# A nanobody against the DUF7716 domain-containing protein of Gottfriedia acidiceleris

The starting design was a 124-residue nanobody (VHH), modelled with its CDR1 and CDR3 loops against an acidic face of the target, a DUF7716 domain-containing protein from Gottfriedia acidiceleris.

Target sequence: MKNLVELRDLLINTSDFQWNDSLFLPNGEKWDLNSSCYLFDIDELDDNEEIPNFAVENNYCYVLNVADIQDIVVNVKQQRAECSES

Starting nanobody: QVQLQESGGGLVQPGGSLRLSCAASGRISRFYSMGWFRQAPGKGREFVASIALINDSIDYTDSVKGRFTISRDNAKNTMYLQMNNLKPEDTATYYCARGVSNFLRRDSSEYDHWGQGTQVTVSS

Modelled complex:
Amino acid sequence: MKNLVELRDLLINTSDFQWNDSLFLPNGEKWDLNSSCYLFDIDELDDNEEIPNFAVENNYCYVLNVADIQDIVVNVKQQRAECSES
Amino acid sequence: QVQLQESGGGLVQPGGSLRLSCAASGRISRFYSMGWFRQAPGKGREFVASIALINDSIDYTDSVKGRFTISRDNAKNTMYLQMNNLKPEDTATYYCARGVSNFLRRDSSEYDHWGQGTQVTVSS
């Protein structure tokens, strides 16, 4: 089960993860390779839910879909991934 | 699971207008994007427009800028394409699609759910 993984593992072993999952990271923190990633298929949410309960309860924010992360890792030289906040 | 259905196509004179609708069978998460593509006979699918649902950012192919407007109504789970000043080269089957990314993508391979298409014919 890949509900919680380190960001390092997601980036190094990206092909082992479901492309149709979305990535959530702890809000209000600077992220690094040790950050706890929550992966969840948002198609499994009820129509009245925007993000999974784990993300609500633990203050995780949406970052990217895993499909985009896989594209970045395989096909594009990349800088660090960031959650843009204002 | 999500099913998309286009409607609103038809026959129209050059210079005319049509409004296409893309109805989804349920709510589409704001972490996806949606797009419009078209396919003329004997050609591949061509990107027309896309919208990122998280922030309503929009991308149009150059040939439709200023003439087509993409929009959506979240309460109705429906995306729209308003097509004004139609030209014969706009004749095609128009498809709506859900993108796997929350970024704006032009490649049809980046879309995982497709409607059945609606025919738009602009006759001289």
């Amino acid at each position: 089960m890949k509900n919680l993984v380190e960001l390092r593992d997601l980036l190094i072993n990206t092909s082992d993860f479901q492309w149709n999952d979305s990535l959530f990271l702890p809000n209000g923190e600077k992220w690094d390779l040790n950050s706890s990633c929550y992966l969840f298929d948002i198609d499994e949410l009820d129509d009245n839910e925007e993000i999974p309960n784990f993300a609500v309860e633990n203050n995780y924010c949406y970052v990217l879909n895993v499909a985009d992360i896989q594209d970045i890792v395989v096909n594009v030289k990349q800088q660090r991934a960031e959650c843009s906040e204002s | 699971q999500v099913q998309l259905q286009e409607s609103g196509g038809g026959l129209v004179q050059p210079g005319g207008s049509l409004r296409l609708s893309c109805a989804a069978s349920g709510r589409i998460s704001r972490f996806y994007s949606m797009g419009w593509f078209r396919q003329a006979p004997g050609k591949g699918r061509e990107f027309v427009a896309s919208i990122a649902l998280i922030n309503d950012s929009i991308d149009y192919t150059d040939s439709v800028k200023g003439r087509f407007t993409i929009s959506r109504d979240n309460a109705k789970n429906t995306m729209y394409l308003q097509m004004n000043n139609l030209k014969p080269e706009d004749t095609a089957t128009y498809y709506c699609a859900r993108g796997v990314s929350n970024f704006l993508r032009r490649d049809s391979s980046e879309y995982d759910h497709w409607g059945q298409g609606t025919q738009v014919t602009v006759s001289s």

Residues are numbered sequentially along each chain, not by an antibody scheme. In CDR1, F31 lay against the target's I42, I51 and Y62, while R27, R30 and Y32 made polar contacts around the target's D43 to E50 stretch. CDR3 reached the target's W19, D43 and the stretch from Y62 to D71.

Nothing was measured for binding, and every structure and outcome here is a computational prediction. Each round tested a nanobody mutation on the baseline, the best design up to that point.

## Round 1: Y32E

Y32E, in CDR1, came out behind in the prediction. The tyrosine had rested against the target's I42 and D43 and hydrogen-bonded to D43, whereas the glutamate variant could not be placed reliably. A carboxylate beside the target's D41 and D43 was probably repelled.

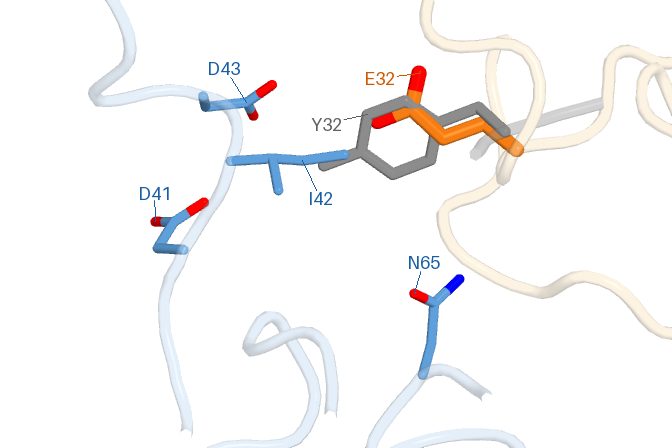
Y32E near the target's D41, I42, D43 and N65, with the old side chain gray, the new one orange and target residues blue. Only one of the repeated predictions is pictured each time, with dashes for its possible hydrogen bonds; some don't hold up in repeat predictions, and the text doesn't count them.

## Round 2: E110R

E110R, in CDR3, came out ahead and became the baseline. The glutamate had sat close to the like charge of the target's D71, and arginine formed a salt bridge there instead. Relief of that repulsion plausibly helped. Elsewhere, the nanobody's S29 and N102 lost contact with the target's I42 and Y62, respectively.

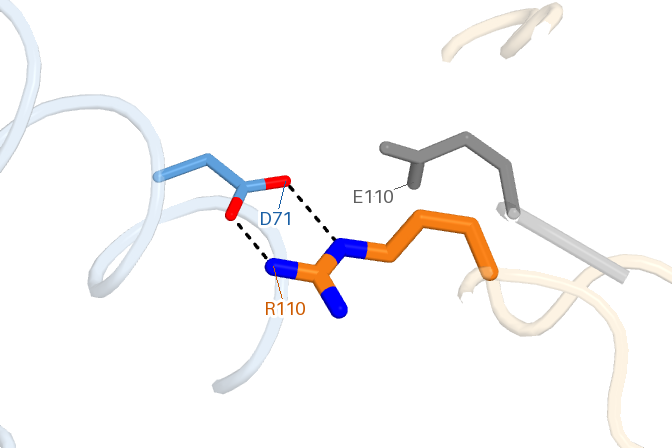
E110R beside the target's D71.

## Round 3: F31I

The prediction put F31I far behind. This CDR1 phenylalanine had nestled among the target's I42, I51 and Y62, and with isoleucine the model found no dependable arrangement. A shorter, branched side chain may be unable to cover the same surface as a flat ring.

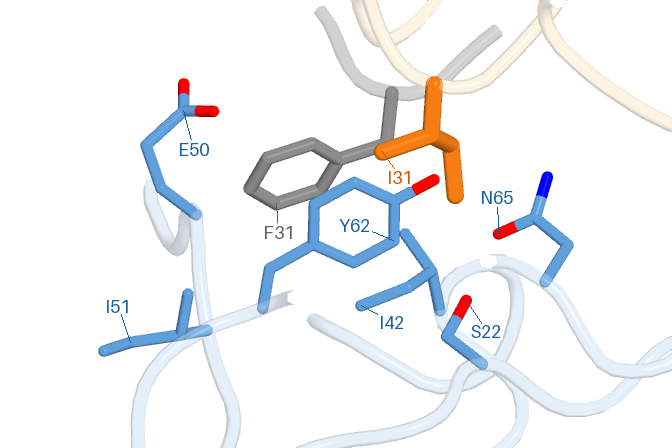
F31I among the target's S22, I42, E50, I51, Y62 and N65.

## Round 4: R105K

R105K, in CDR3, finished about level with the baseline and was not kept. Arginine had formed salt bridges with the target's D68 and D71, which lysine only grazed. Positive charge near these helical aspartates may have been enough without close pairing.

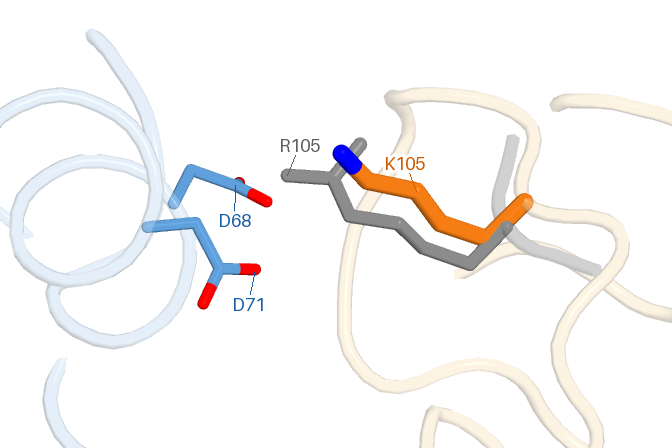
R105K with the target's D68 and D71.

## Round 5: R105Y

R105Y fell behind the baseline. Tyrosine offered a hydrogen bond to the target's D68 in place of the salt bridges to D68 and D71. Since lysine had been tolerated, the loss of charge is the likelier cause.

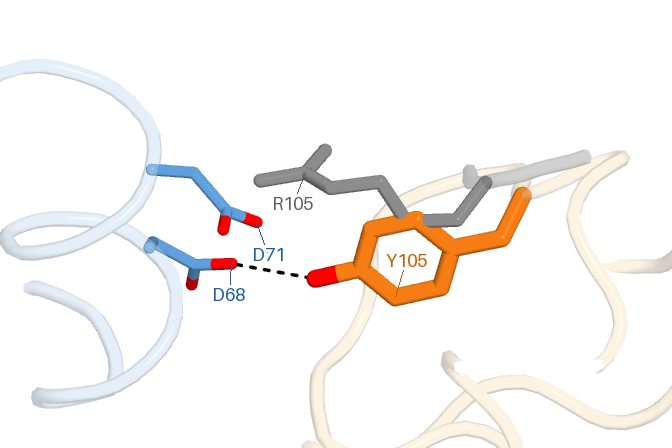
R105Y with the target's D68 and D71.

## Round 6: V100F

V100F, in CDR3, made little difference to the prediction, so valine stayed. Both residues touched the target's W19 and hydrogen-bonded through their backbone to N65, and phenylalanine also reached A67. The site apparently had room for a larger hydrophobic group but did not reward it.

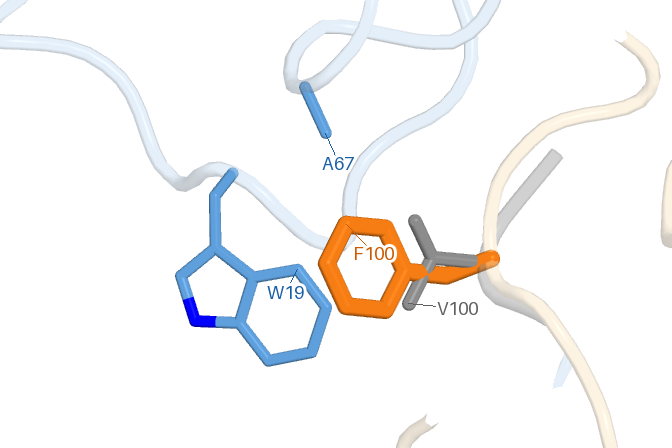
V100F next to the target's W19 and A67.

## Round 7: F31N

F31N came out far behind. The ring's contacts with the target's I42, I51 and Y62 gave way to an uncertain placement of the nanobody. A small polar amide is presumably a poor partner for that hydrophobic patch.

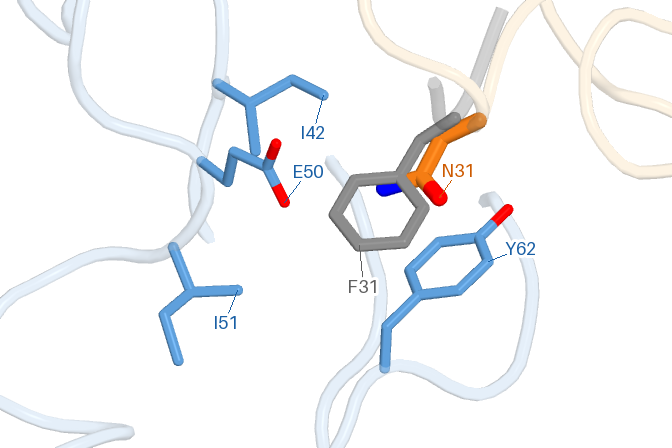
F31N among the target's I42, E50, I51 and Y62.

## Round 8: S101D

With S101D, in CDR3, the design dropped far behind. Serine had touched the target's N65 and hydrogen-bonded to D68, but the aspartate variant yielded no trustworthy pose. The mutation likely replaced a hydrogen-bond donor with a charge that D68 repelled.

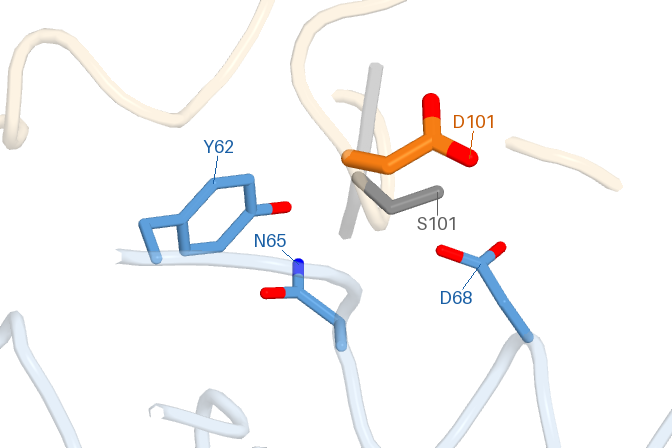
S101D near the target's Y62, N65 and D68.

## Round 9: R98Y

R98Y, in CDR3, trailed the baseline. Arginine had formed a salt bridge with the target's D43, which tyrosine hardly reached. The nanobody's Y32 and S101 also lost their hydrogen bonds to the target's D43 and D68. New contacts elsewhere apparently did not make up for these losses.

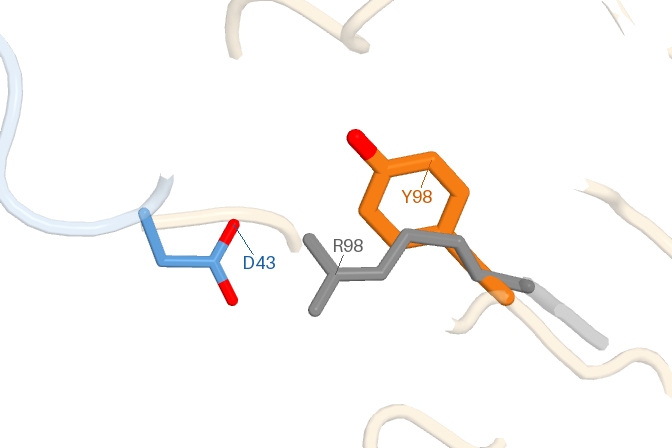
R98Y beside the target's D43.

## Round 10: Y32R

Y32R moved ahead in the prediction and was carried forward with E110R. Like tyrosine, arginine lay against the target's I42, but it exchanged the hydrogen bond to D43 for salt bridges with D41 and D43, and it hydrogen-bonded to the backbone of N20. Nearby, the nanobody's S29 regained the target's I42. Taken with Y32E, this suggested that the acidic site favored a positive charge.

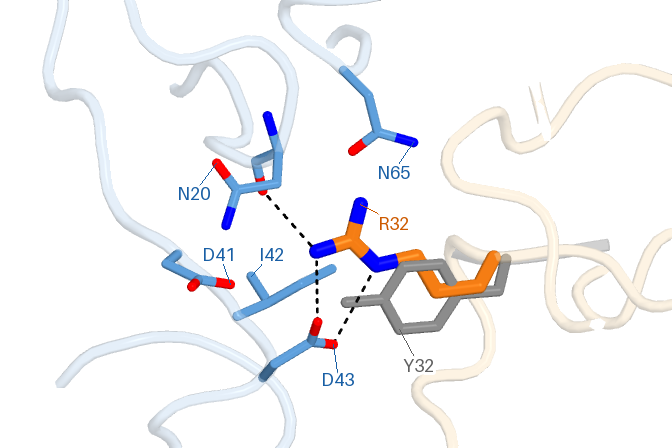
Y32R with the target's N20, D41, I42, D43 and N65.

## Round 11: F31G

F31G landed far behind the new baseline. Phenylalanine had contacted the target's I42, I51 and Y62, with its backbone hydrogen-bonded to N65, while the glycine variant could not be positioned with confidence. Removing the side chain probably left the patch uncovered and may have loosened CDR1.

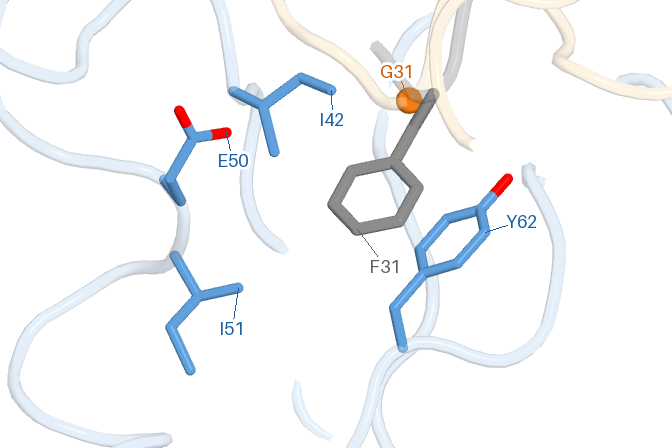
F31G among the target's I42, E50, I51 and Y62.

## Round 12: R27H

The prediction for R27H, in CDR1, was essentially a tie, and arginine was retained. It had leaned on the target's D47 and hydrogen-bonded to the backbone of E49, whereas histidine merely brushed that loop and the nearby I42 and D43. Those arginine contacts seemed to contribute little.

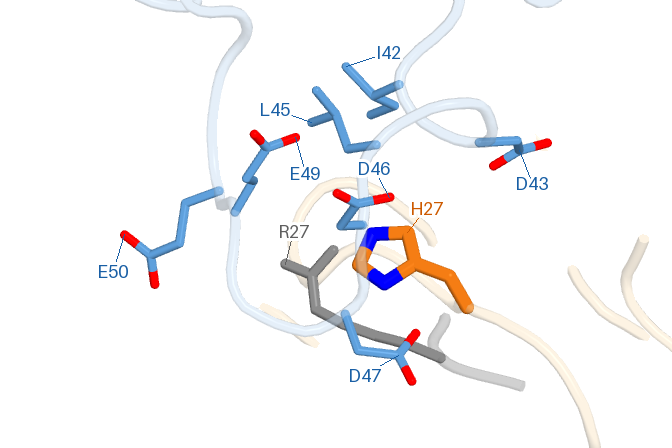
R27H near the target's I42, D43, L45, D46, D47, E49 and E50.

## Round 13: N102T

N102T, in CDR3, came out ahead and joined the baseline. In the preceding baseline's model, asparagine had again touched and hydrogen-bonded to the target's Y62. Threonine instead made a backbone hydrogen bond to D68, and the nanobody's R27 gained one to the backbone of the target's D47. The branched residue may have favored a better loop shape, but the contacts alone did not explain the gain.

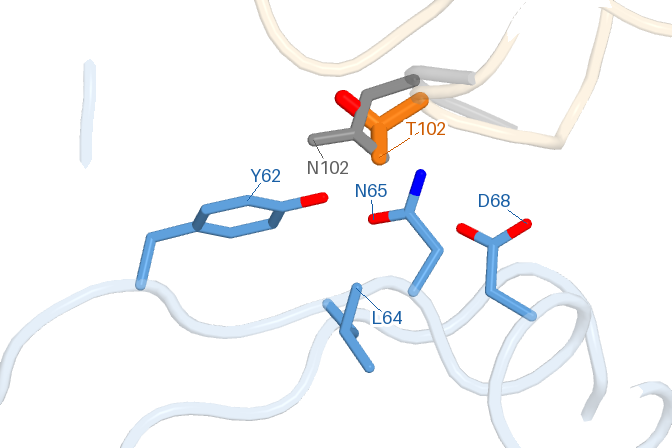
N102T near the target's Y62, L64, N65 and D68.

## Round 14: F31I

Tried on the updated baseline, F31I again finished far behind. No reliable pose replaced the phenylalanine's contacts with the target's I42, I51, Y62 and N65. The mutations adopted since round 3 had evidently not made the ring dispensable.

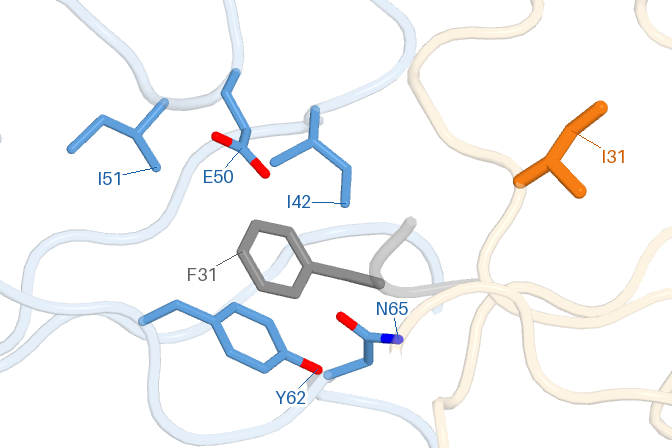
F31I, laid onto the earlier design's pose, with the target's I42, E50, I51, Y62 and N65.

## Round 15: F31L

F31L was far behind in the prediction. Leucine kept contact with the target's I42 and Y62 but lost I51 and the backbone hydrogen bond to N65. In CDR3, V100 lost the target's A67 and T102 its bond to D68. Hydrophobicity alone seemed insufficient, pointing to the ring's size and shape.

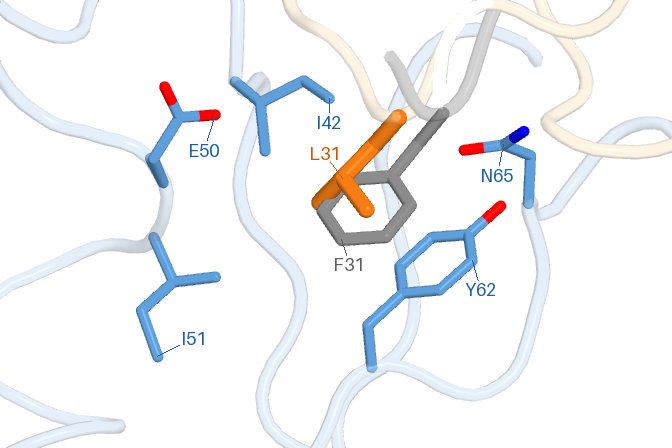
F31L among the target's I42, E50, I51, Y62 and N65.

## Round 16: R32Y

R32Y, restoring the original residue, put the design far behind. Tyrosine touched the target's I42 and hydrogen-bonded to D43, but the salt bridges with D41 and D43 and the bond to the N20 backbone were gone. This supported the reading that arginine's charge and reach mattered here.

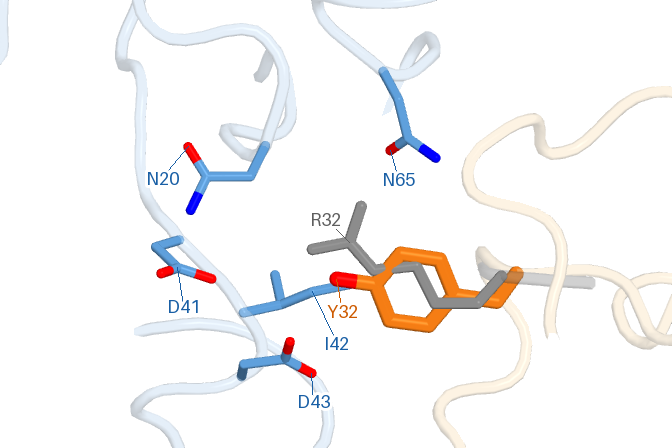
R32Y with the target's N20, D41, I42, D43 and N65.

## Round 17: R110T

R110T came out roughly even with the baseline and was not adopted. Arginine had lain against the target's W19 and formed a salt bridge with D71, while threonine only skimmed W19. Since losing the bridge cost so little, the gain in round 2 probably came mainly from removing the glutamate.

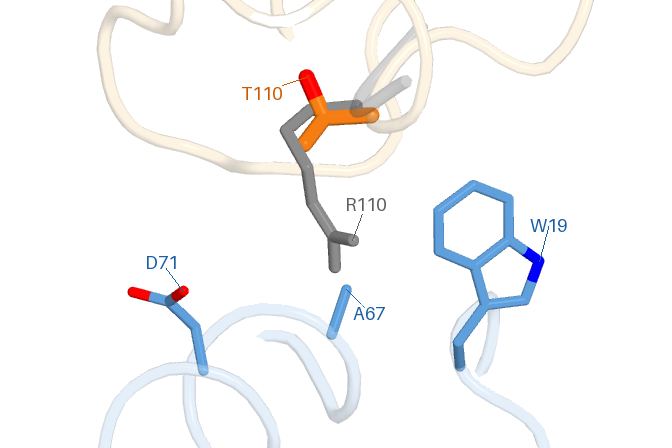
R110T near the target's W19, A67 and D71.

## The final design: Y32R/N102T/E110R

The best design carried Y32R/N102T/E110R. It came out far ahead of the start in the prediction, with an interface modelled at moderate confidence.

Final nanobody: QVQLQESGGGLVQPGGSLRLSCAASGRISRFRSMGWFRQAPGKGREFVASIALINDSIDYTDSVKGRFTISRDNAKNTMYLQMNNLKPEDTATYYCARGVSTFLRRDSSRYDHWGQGTQVTVSS

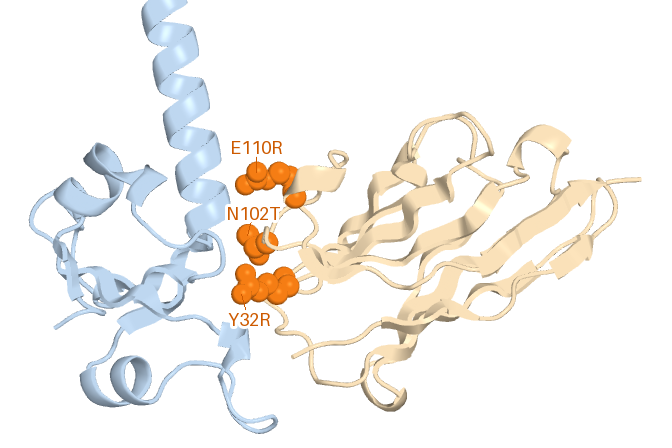
The final complex, with the target pale blue, the nanobody pale orange and the side chains that differ from the start as orange spheres.

## What this target wants from a binder

The predictions favored an aromatic anchor with positive charge around it. The anchor was the nanobody's F31, against the target's I42, I51 and Y62. Isoleucine, leucine, asparagine and glycine all fell far behind there, and other aromatics went untested.

Arginine was preferred over tyrosine at nanobody position 32, facing the target's D41 and D43, and at 98, facing D43. Position 105, near the target's D68 and D71, did similarly with arginine or lysine and worse with tyrosine. Serine suited 101, and threonine beat asparagine at 102. There was more latitude at 27 (arginine or histidine), 100 (valine or phenylalanine) and 110 (arginine or threonine).

The predictions argued against giving up the ring at 31, and against acidic side chains at 32, 101 and 110, each of which faced a target aspartate.